Biochemist: The target is the ATP-dependent RNA helicase PRP5/DDX46/KHDC4 KH domain-containing protein: MGEHYEGELEINDFPLNARWKVTHKETLGPISEWTGAAITTRGQFFPSGKVPGPGDRKLYLFIQGPTEQSVNRAKAELKRVLEDITNPN

The starting antibody Fv, numbered sequentially along each chain, is: VH: EVQLVESGGGLVQPGGSLRLSCAASGFTISSYRMHWVRQAPGKGLEWVAYISARKGYTSYADSVKGRFTISADTSKNTAYLQMNSLRAEDTAVYYCARTPISDPSKLALDYWGQGTLVTVSS VL: DIQMTQSPSSLSASVGDRVTITCRASQSIDDDLAWYQQKPGKAPKLLIYSASSLQSGVPSRFSGSRSGTDFTLTISSLQPEDFATYYCQQIFTRPFTFGQGTKVEIK

A model of the two together, with the target as the first chain:
């Protein structure tokens, strides 16, 4: 097993454009390369007022890395992307 | 032995362009991220950009985004910084430096070149 | 952007003195901090990576430590070749910001 550390970042409740950006290969590839973490999209989107069924999860990013630092760096980069889109200047 | 040699600096008018080169020896740049860091006369260090030479992924500081382009030619083992729309505040010594790709715990700039001076003045 | 506040901006010391330089991050950066030494007219040289790990070839009188967001570079017994400017850099998230530097001068 190459990755020993894991993290999650729930993105379900972010706006559509933010969710789309952080699940897009052009965003994830550079972050994964720089941080050393693998990032995959899991779960599914649930609109406001809908609850996941048994065994389902709201949309989230699953982060795996060889060190805790790799996972933390990736999470920080993903949060920055989400914040830049939701709070543009 | 690891060496990084910058070249291409000089005097240029505002709005002008320059292309800097960073020739690497003693290692292959495809195994590293190549960075540019600048230092204005009498001032501190400012990170400018990096490229992952193998994948071509790039990142830029906001102060240069849209004006500077970092690139790499693995066949010549050389990184480049194309600087367009130059401003007086871009005046600095420009250093190239590297970080290894293979060790995510060691992201520091472990070797630096001697730098090349860029002066932007009317 | 993560701000790196370095102190003092300068200090004067004698050969043999113990010197400490601090660097404070504006938010958590884990151990993703490096220390560099720069002599006049020369490129920076890596001293410490990952907050406390000594780069190969760097004398053991240099050490680094972290307490939360406060980072310290220590020179246990200052030598003539240690008079230089020292910079910290965070490498946790882009842009990879440096502290403003600390000049260590001969007293």
């Amino acid at each position: 097993m190459g990755e020993h550390y894991e993290g999650e970042l729930e993105i379900n409740d972010f706006p559509l454009n933010a969710r789309w950006k952080v699940t897009h290969k052009e965003t994830l590839g550079p972050i994964s390369e720089w941080t050393g973490a693998a990032i995959t999209t899991r779960g599914q989107f649930f609109p406001s007022g809908k609850v996941p069924g048994p065994g389902d999860r709201k949309l989230y990013l699953f982060i795996q890395g060889p060190t805790e630092q790799s996972v933390n760096r990736a999470k920080a980069e993903l949060k920055r992307v989400l914040e830049d889109i939701t709070n543009p200047n | 032995e690891v060496q990084l040699v910058e070249s291409g600096g000089g005097l240029v008018q505002p709005g002008g362009s320059l292309r800097l080169s960073c020739a690497a020896s003693g290692f292959t740049i495809s195994s590293y991220r190549m960075h540019w860091v600048r230092q204005a006369p009498g001032k501190g260090l400012e990170w400018v950009a990096y490229i992952s030479a193998r994948k071509g992924y790039t990142s830029y500081a906001d102060s240069v985004k849209g004006r500077f382009t970092i690139s790499a030619d693995t066949s010549k083992n050389t990184a480049y910084l194309q600087m367009n729309s130059l401003r007086a505040e871009d005046t600095a010594v420009y250093y190239c430096a590297r970080t290894p790709i293979s060790d995510p715990s060691k992201l520091a700039l472990d070797y630096w070149g001697q730098g090349t001076l860029v002066t932007v003045s009317s | 952007d993560i701000q790196m506040t370095q102190s003092p901006s300068s200090l004067s010391a004698s050969v043999g003195d113990r010197v400490t330089i601090t660097c404070r991050a504006s938010q958590s950066i884990d151990d993703d901090l490096a220390w560099y030494q720069q002599k006049p007219g020369k490129a920076p040289k890596l001293l410490i990576y990952s907050a406390s790990s000594l780069q190969s070839g760097v004398p053991s009188r240099f050490s680094g430590s972290r307490s939360g967001t406060d980072f310290t570079l220590t020179i246990s017994s200052l030598q003539p070749e240690d008079f230089a400017t020292y910079y910290c850099q965070q490498i946790f998230t882009r842009p990879f910001t440096f502290g403003q530097g600390t000049k260590v001068e001969i007293k």

Structural biologist: All structures and outcomes here are computed predictions, with no binding measured.

Biochemist: The first variant is VH Pro104Arg/VL Arg94Tyr. The proline's backbone hydrogen-bonds to target Arg73, and the arginine makes a salt bridge and backbone hydrogen bond with target Glu77. What happens?

Structural biologist: The pair is expected to hurt badly. No reliable pose emerges, so I can't describe new contacts or blame either edit.

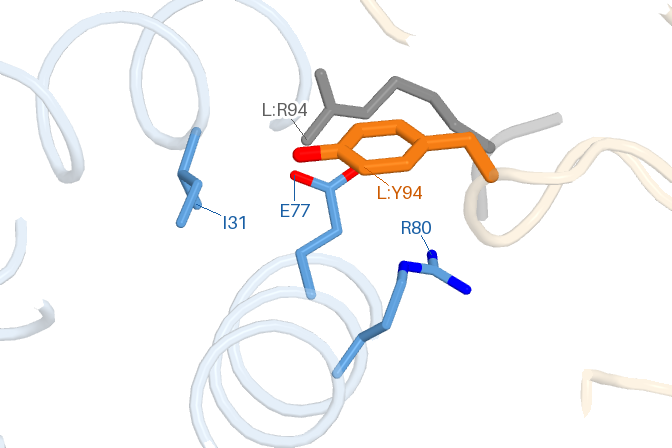
VL Arg94Tyr near target Ile31, Glu77 and Arg80, with the old side chain gray, the new one orange and the target blue. In every panel, a dashed line is a polar contact in that particular model; the discussion ignores those that don't recur across predictions.

Biochemist: What about VH Tyr57Glu with VL Asp31Gly/Asp32Phe? Tyr57 rests against target Gly29, Pro30 and Glu33, Asp31 grazes target Gln69, and Asp32 forms a salt bridge with target Arg73.

Structural biologist: These should also hurt greatly, and the pose is again uncertain. Removing both a packing ring and a salt bridge may be too costly.

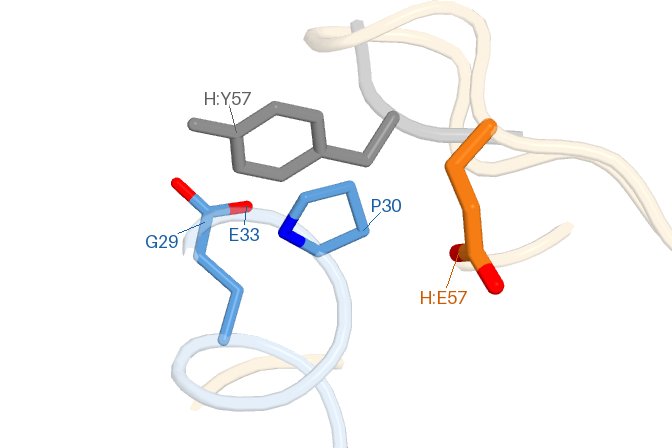
VH Tyr57Glu beside target Gly29, Pro30 and Glu33.

Biochemist: Next is VH Arg33Trp/Ile101Arg with VL Asp30Tyr. Arg33 pairs with target Glu33, hydrogen-bonds to its backbone and touches target Trp34. Ile101 brushes that glutamate, and Asp30 hydrogen-bonds to target Asn72.

Structural biologist: This set is expected to help and becomes the parent, the design that gets edited next. VH Trp33 covers target Glu33 and Trp34 and hydrogen-bonds to the glutamate, while VH Arg101 takes over the salt bridge. VL Tyr30 lies against target Asn72. Dividing packing and charge pairing between two residues may be the gain, though no edit is isolated.

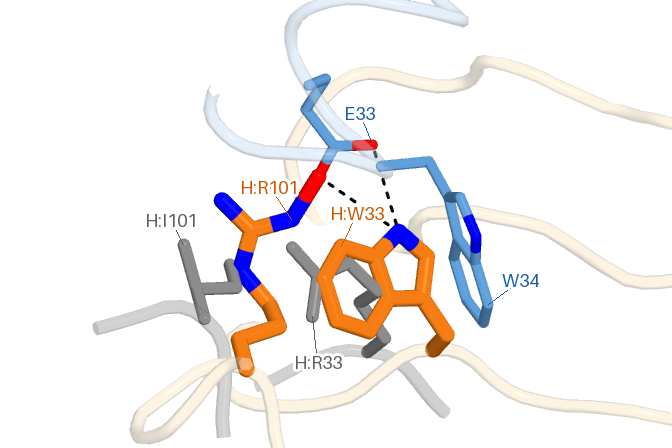
VH Arg33Trp/Ile101Arg with target Glu33 and Trp34.

Biochemist: And VH Tyr57Asp alone, replacing the ring over target Gly29, Pro30 and Glu33?

Structural biologist: It's expected to hurt. Aspartate keeps only the Pro30 packing and puts negative charge near target Glu33, so lost surface and repulsion probably both contribute.

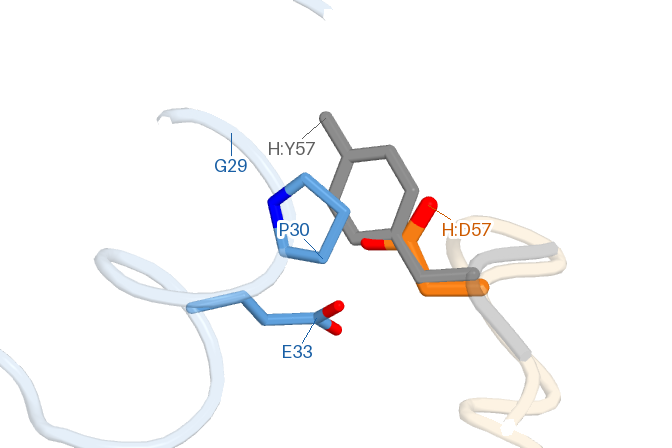
VH Tyr57Asp beside target Gly29, Pro30 and Glu33.

Biochemist: How does VH Tyr57Arg fare on that same patch?

Structural biologist: It is predicted to hurt severely. Yet arginine touches target Gly29 and Pro30, hydrogen-bonds to the Gly29 backbone and pairs with Glu33. VH Trp33 loses its hydrogen bond, as with aspartate, but the contacts don't explain so large a drop. Perhaps the ring's shape matters more than charge.

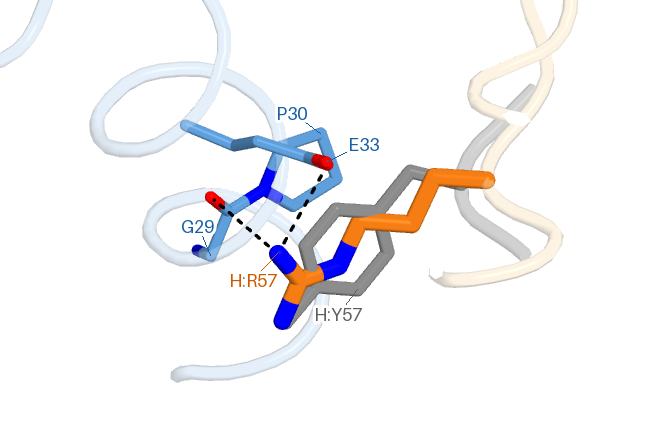
VH Tyr57Arg beside target Gly29, Pro30 and Glu33.

Biochemist: VL Tyr30His changes the ring resting on target Asn72. What follows?

Structural biologist: Little difference is expected, so the parent stays. Histidine keeps the contact, suggesting either ring serves.

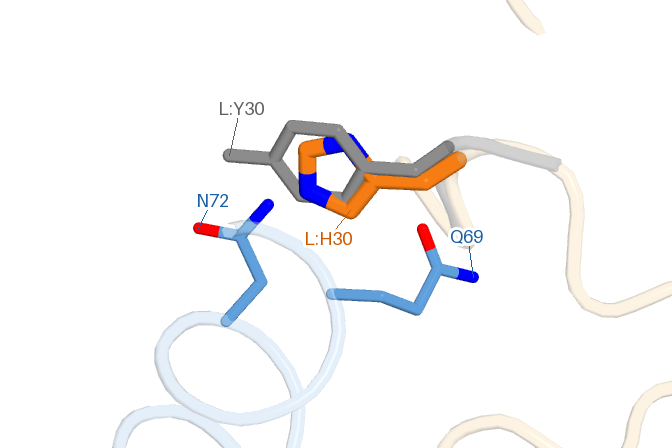
VL Tyr30His near target Gln69 and Asn72.

Biochemist: Consider VH Tyr50Lys/VL Asp32Tyr. Tyr50 touches target Trp34, and Asp32 packs and pairs with target Arg73.

Structural biologist: Together they're expected to hurt. Lysine still touches target Trp34, and the new tyrosine meets target Gln69 and Arg73. But Arg73 loses the salt bridge, its hydrogen bond with VH Pro104 and its packing with VH Leu107, which plausibly accounts for the decline.

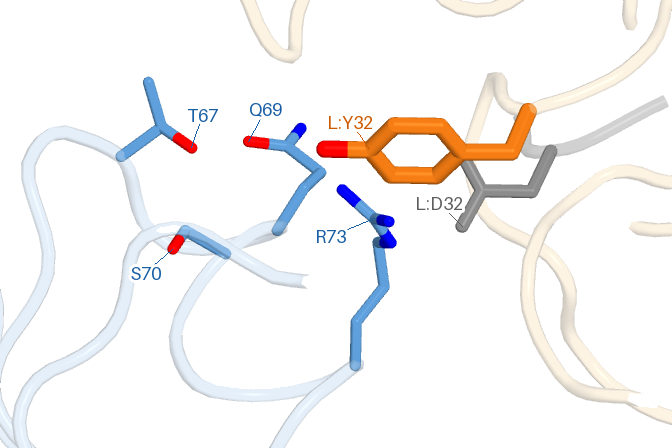
VL Asp32Tyr among target Thr67, Gln69, Ser70 and Arg73.

Biochemist: What of VH Leu107Lys, where leucine sits against target Trp34 and Arg73?

Structural biologist: That edit is expected to help, and it joins the parent. Lysine keeps both contacts and hydrogen-bonds to the backbone of target Trp34, which VH Thr99 now touches too. Its long chain probably preserves the packing while its amine adds an anchor. VH Trp33 loses its hydrogen bond here too, so that bond seems dispensable.

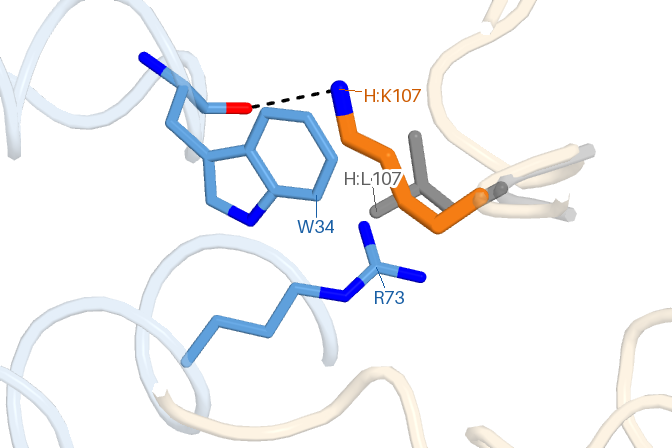
VH Leu107Lys with target Trp34 and Arg73.

Biochemist: And VH Ser105Glu? The serine has no consistent target contact.

Structural biologist: The prediction is roughly neutral, and serine stays. Glutamate only skims target Arg73, apparently without forming a useful charge pair.

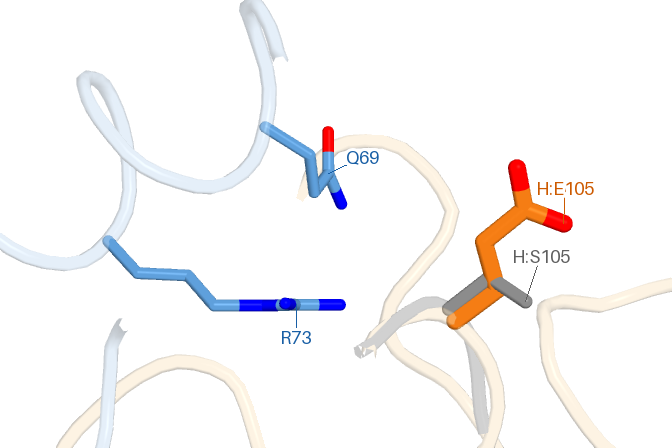
VH Ser105Glu near target Gln69 and Arg73.

Biochemist: Take VL Ile91Met/Phe92Asp. Ile91 contacts target Trp34, while Phe92 lies across target Asn72, Arg73 and Ala76.

Structural biologist: Expect this to hurt a great deal. Methionine keeps the packing and adds a backbone hydrogen bond to target Trp34, but aspartate hardly reaches the target. Nearby, VL Thr93 and Arg94 lose hydrogen bonds to target Glu77 and Arg80, respectively. Taking the ring off that helix is a likely cause.

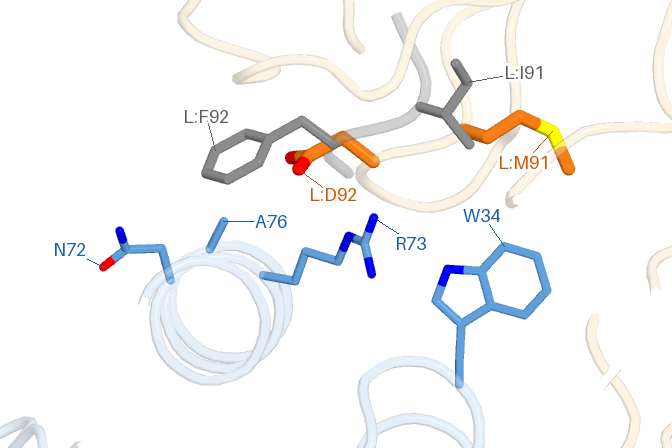
VL Ile91Met/Phe92Asp with target Trp34, Asn72, Arg73 and Ala76.

Biochemist: What if VL Ile91Gly simply removes that side chain from target Trp34?

Structural biologist: It should neither help nor hurt appreciably, and the parent is unchanged. Glycine makes only marginal contact, so the isoleucine's packing appears to contribute little. That points further toward VL Phe92Asp in the previous variant.

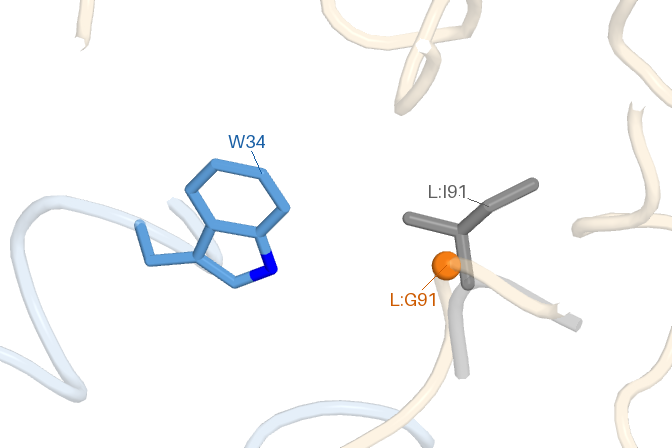
VL Ile91Gly beside target Trp34.

Biochemist: Then VH Trp33Ile/VL Phe92Tyr? The tryptophan covers target Glu33 and Trp34, and the phenylalanine covers target Asn72, Arg73 and Ala76.

Structural biologist: They're expected to hurt sharply. Tyrosine retains all three contacts, whereas isoleucine touches only target Trp34, from which VL Ile91 falls away. I suspect the smaller side chain at VH 33, but can't exclude the added hydroxyl.

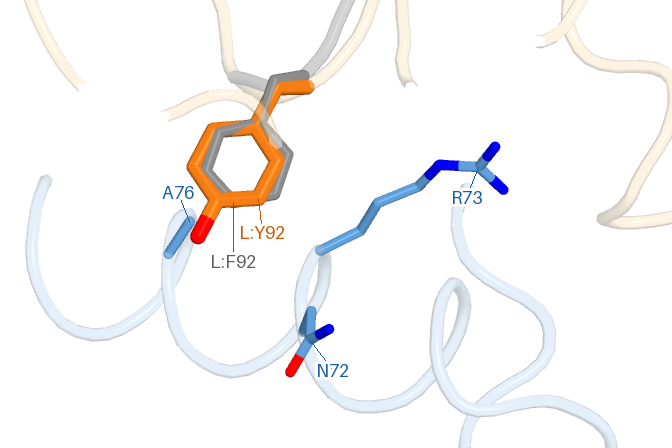
VL Phe92Tyr against target Asn72, Arg73 and Ala76.

Biochemist: How about VL Asp32Gln/Arg94Asp? Asp32 hydrogen-bonds to target Gln69 and pairs with Arg73. Arg94 pairs with target Glu77, and has packing and backbone hydrogen bonds with both Glu77 and the like-charged Arg80.

Structural biologist: This is predicted to hurt heavily, leaving no dependable pose. Giving up two salt bridges and placing an acid near target Glu77 could explain it.

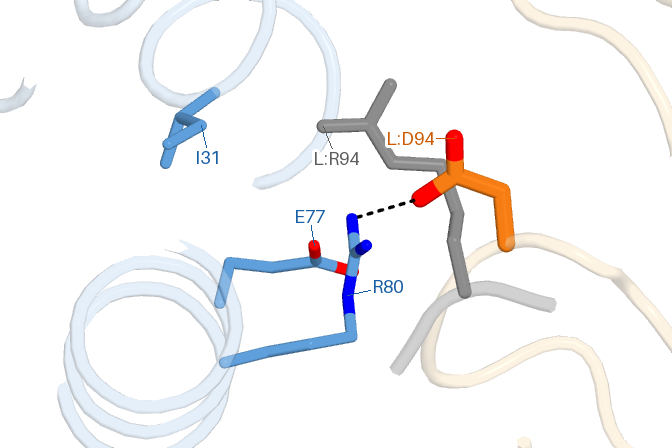
VL Arg94Asp near target Ile31, Glu77 and Arg80.

Biochemist: VL Asp32Pro/Ile91Thr/Arg94Lys changes those same two charged residues, plus the isoleucine on target Trp34. What's the result?

Structural biologist: The trio is expected to hurt substantially. Proline touches target Gln69 and Arg73, threonine's backbone bonds to Arg73, and VH Pro104 loses its own bond there. Lysine keeps packing and a backbone bond with target Glu77, but no salt bridge despite its charge. Both missing charge pairs are again suspects.

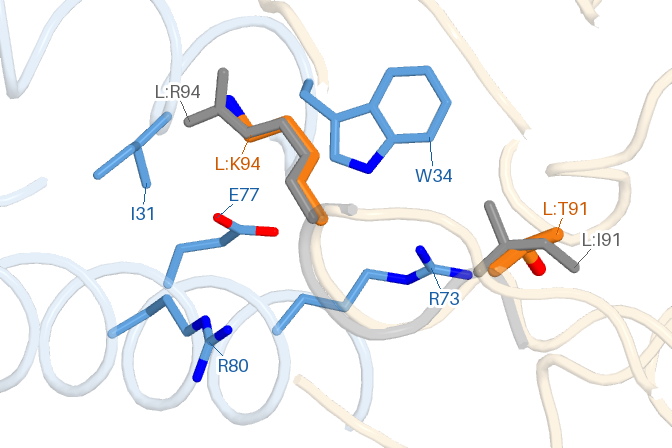
VL Ile91Thr/Arg94Lys with target Trp34, Arg73, Glu77 and Arg80.

Biochemist: Now VH Tyr57Val/Ser105Arg with VL Tyr30Asn. Tyr57 spans target Gly29, Pro30 and Glu33, Ser105 has no steady partner, and Tyr30 meets target Asn72.

Structural biologist: These should hurt greatly. Valine reaches only target Pro30, arginine grazes target Gln69, and asparagine scarcely meets Asn72. Shrinking two rings probably sacrifices too much packing.

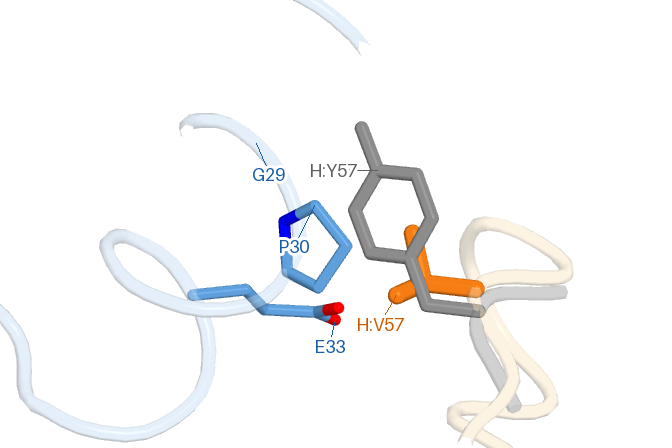
VH Tyr57Val beside target Gly29, Pro30 and Glu33.

Biochemist: And VH Lys55Ser/Asp103Asn? Lys55 leans on target Glu33, while Asp103 makes no lasting contact.

Structural biologist: The pair is expected to help and gives a new parent. Serine just brushes target Pro30 and asparagine has no steady partner, but the pose shifts. VH Trp33 moves from target Glu33 to Pro30, VH Tyr57 trades target Gly29 for Thr27 and Ile31, and VH Ser52 loses its hydrogen bond to Glu33. The rings may be better seated, though neither edit's own contacts explain the gain.

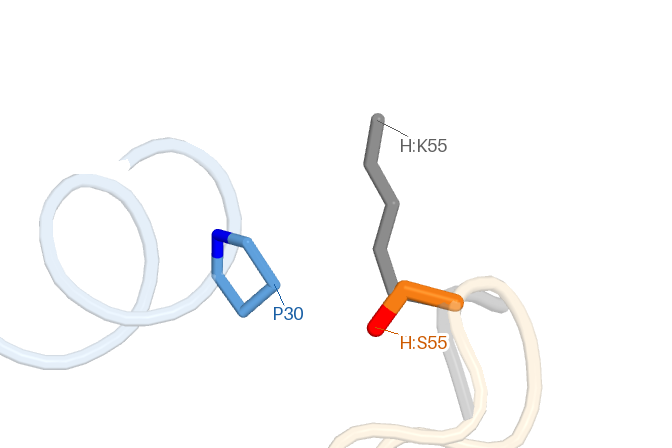
VH Lys55Ser near target Pro30, with the old binder laid onto the new pose.

Biochemist: What about VH Tyr57Asn/Pro104Asn with VL Phe92Tyr? Tyr57 now touches target Thr27, Pro30 and Ile31 and hydrogen-bonds to Glu77. Pro104 touches target Thr35 and Gly36, with its backbone bonded to Arg73. Phe92 rests on target Asn72 and Arg73.

Structural biologist: It's expected to hurt badly. The pose shifts again, with VH Asn57 touching target Pro30 and hydrogen-bonding to Glu33. VH Asn104 keeps just the backbone bond, while VL Tyr92 retains its contacts and adds target Ala76. VH Lys65 loses a salt bridge to target Asp84. Reduced VH packing is a plausible cause.

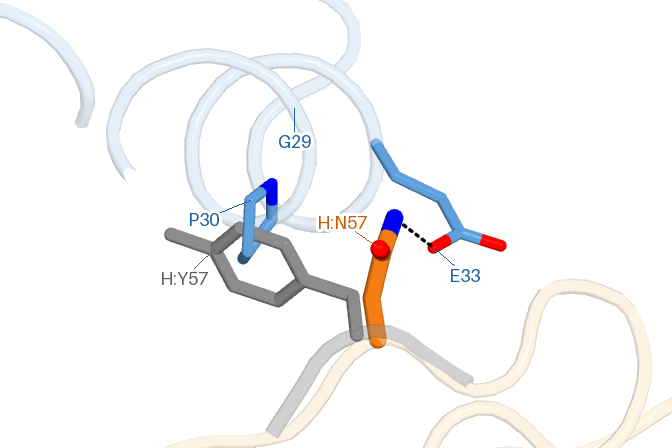
VH Tyr57Asn near target Gly29, Pro30 and Glu33, with the old binder laid onto the new pose.

Biochemist: Which design comes out best overall?

Structural biologist: The one carrying VH Arg33Trp/Lys55Ser/Ile101Arg/Asp103Asn/Leu107Lys and VL Asp30Tyr. It is predicted to be far better than the start, with a confidently modelled interface: VH: EVQLVESGGGLVQPGGSLRLSCAASGFTISSYWMHWVRQAPGKGLEWVAYISARSGYTSYADSVKGRFTISADTSKNTAYLQMNSLRAEDTAVYYCARTPRSNPSKKALDYWGQGTLVTVSS VL: DIQMTQSPSSLSASVGDRVTITCRASQSIYDDLAWYQQKPGKAPKLLIYSASSLQSGVPSRFSGSRSGTDFTLTISSLQPEDFATYYCQQIFTRPFTFGQGTKVEIK

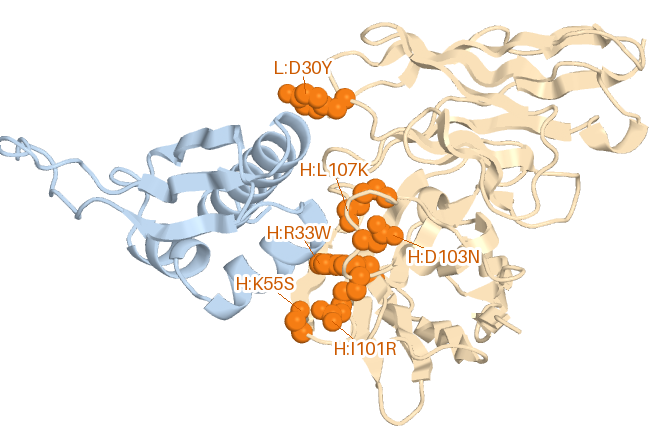
The final complex, with the target pale blue, the binder pale orange and side chains that differ from the start as orange spheres.

Biochemist: So what does this target want from a binder?

Structural biologist: The predictions favor aromatic packing on its helices. Target Trp34 is surrounded by VH Trp33, VH Tyr50 and VL Phe96, with VH Lys107 preferred over leucine and reaching its backbone. VH Tyr57 covers the patch around target Pro30, and VL Phe92 and a ring at VL 30 cover target Asn72.

They also favor matched charges: VH Arg101 with target Glu33, VL Asp32 with target Arg73, and VL Arg94 with target Glu77 and Asp84. In the framework, VL Asp1 pairs with target Arg80 and VH Lys65 with target Asp84.

VL 91 tolerates glycine and VH 105 glutamate. The clearest thing to avoid is replacing VH Tyr57, even for a new salt bridge. The predictions also disfavor shrinking VH Trp33 or VL Phe92 and replacing VL Asp32 or Arg94, though that evidence comes only from combined edits.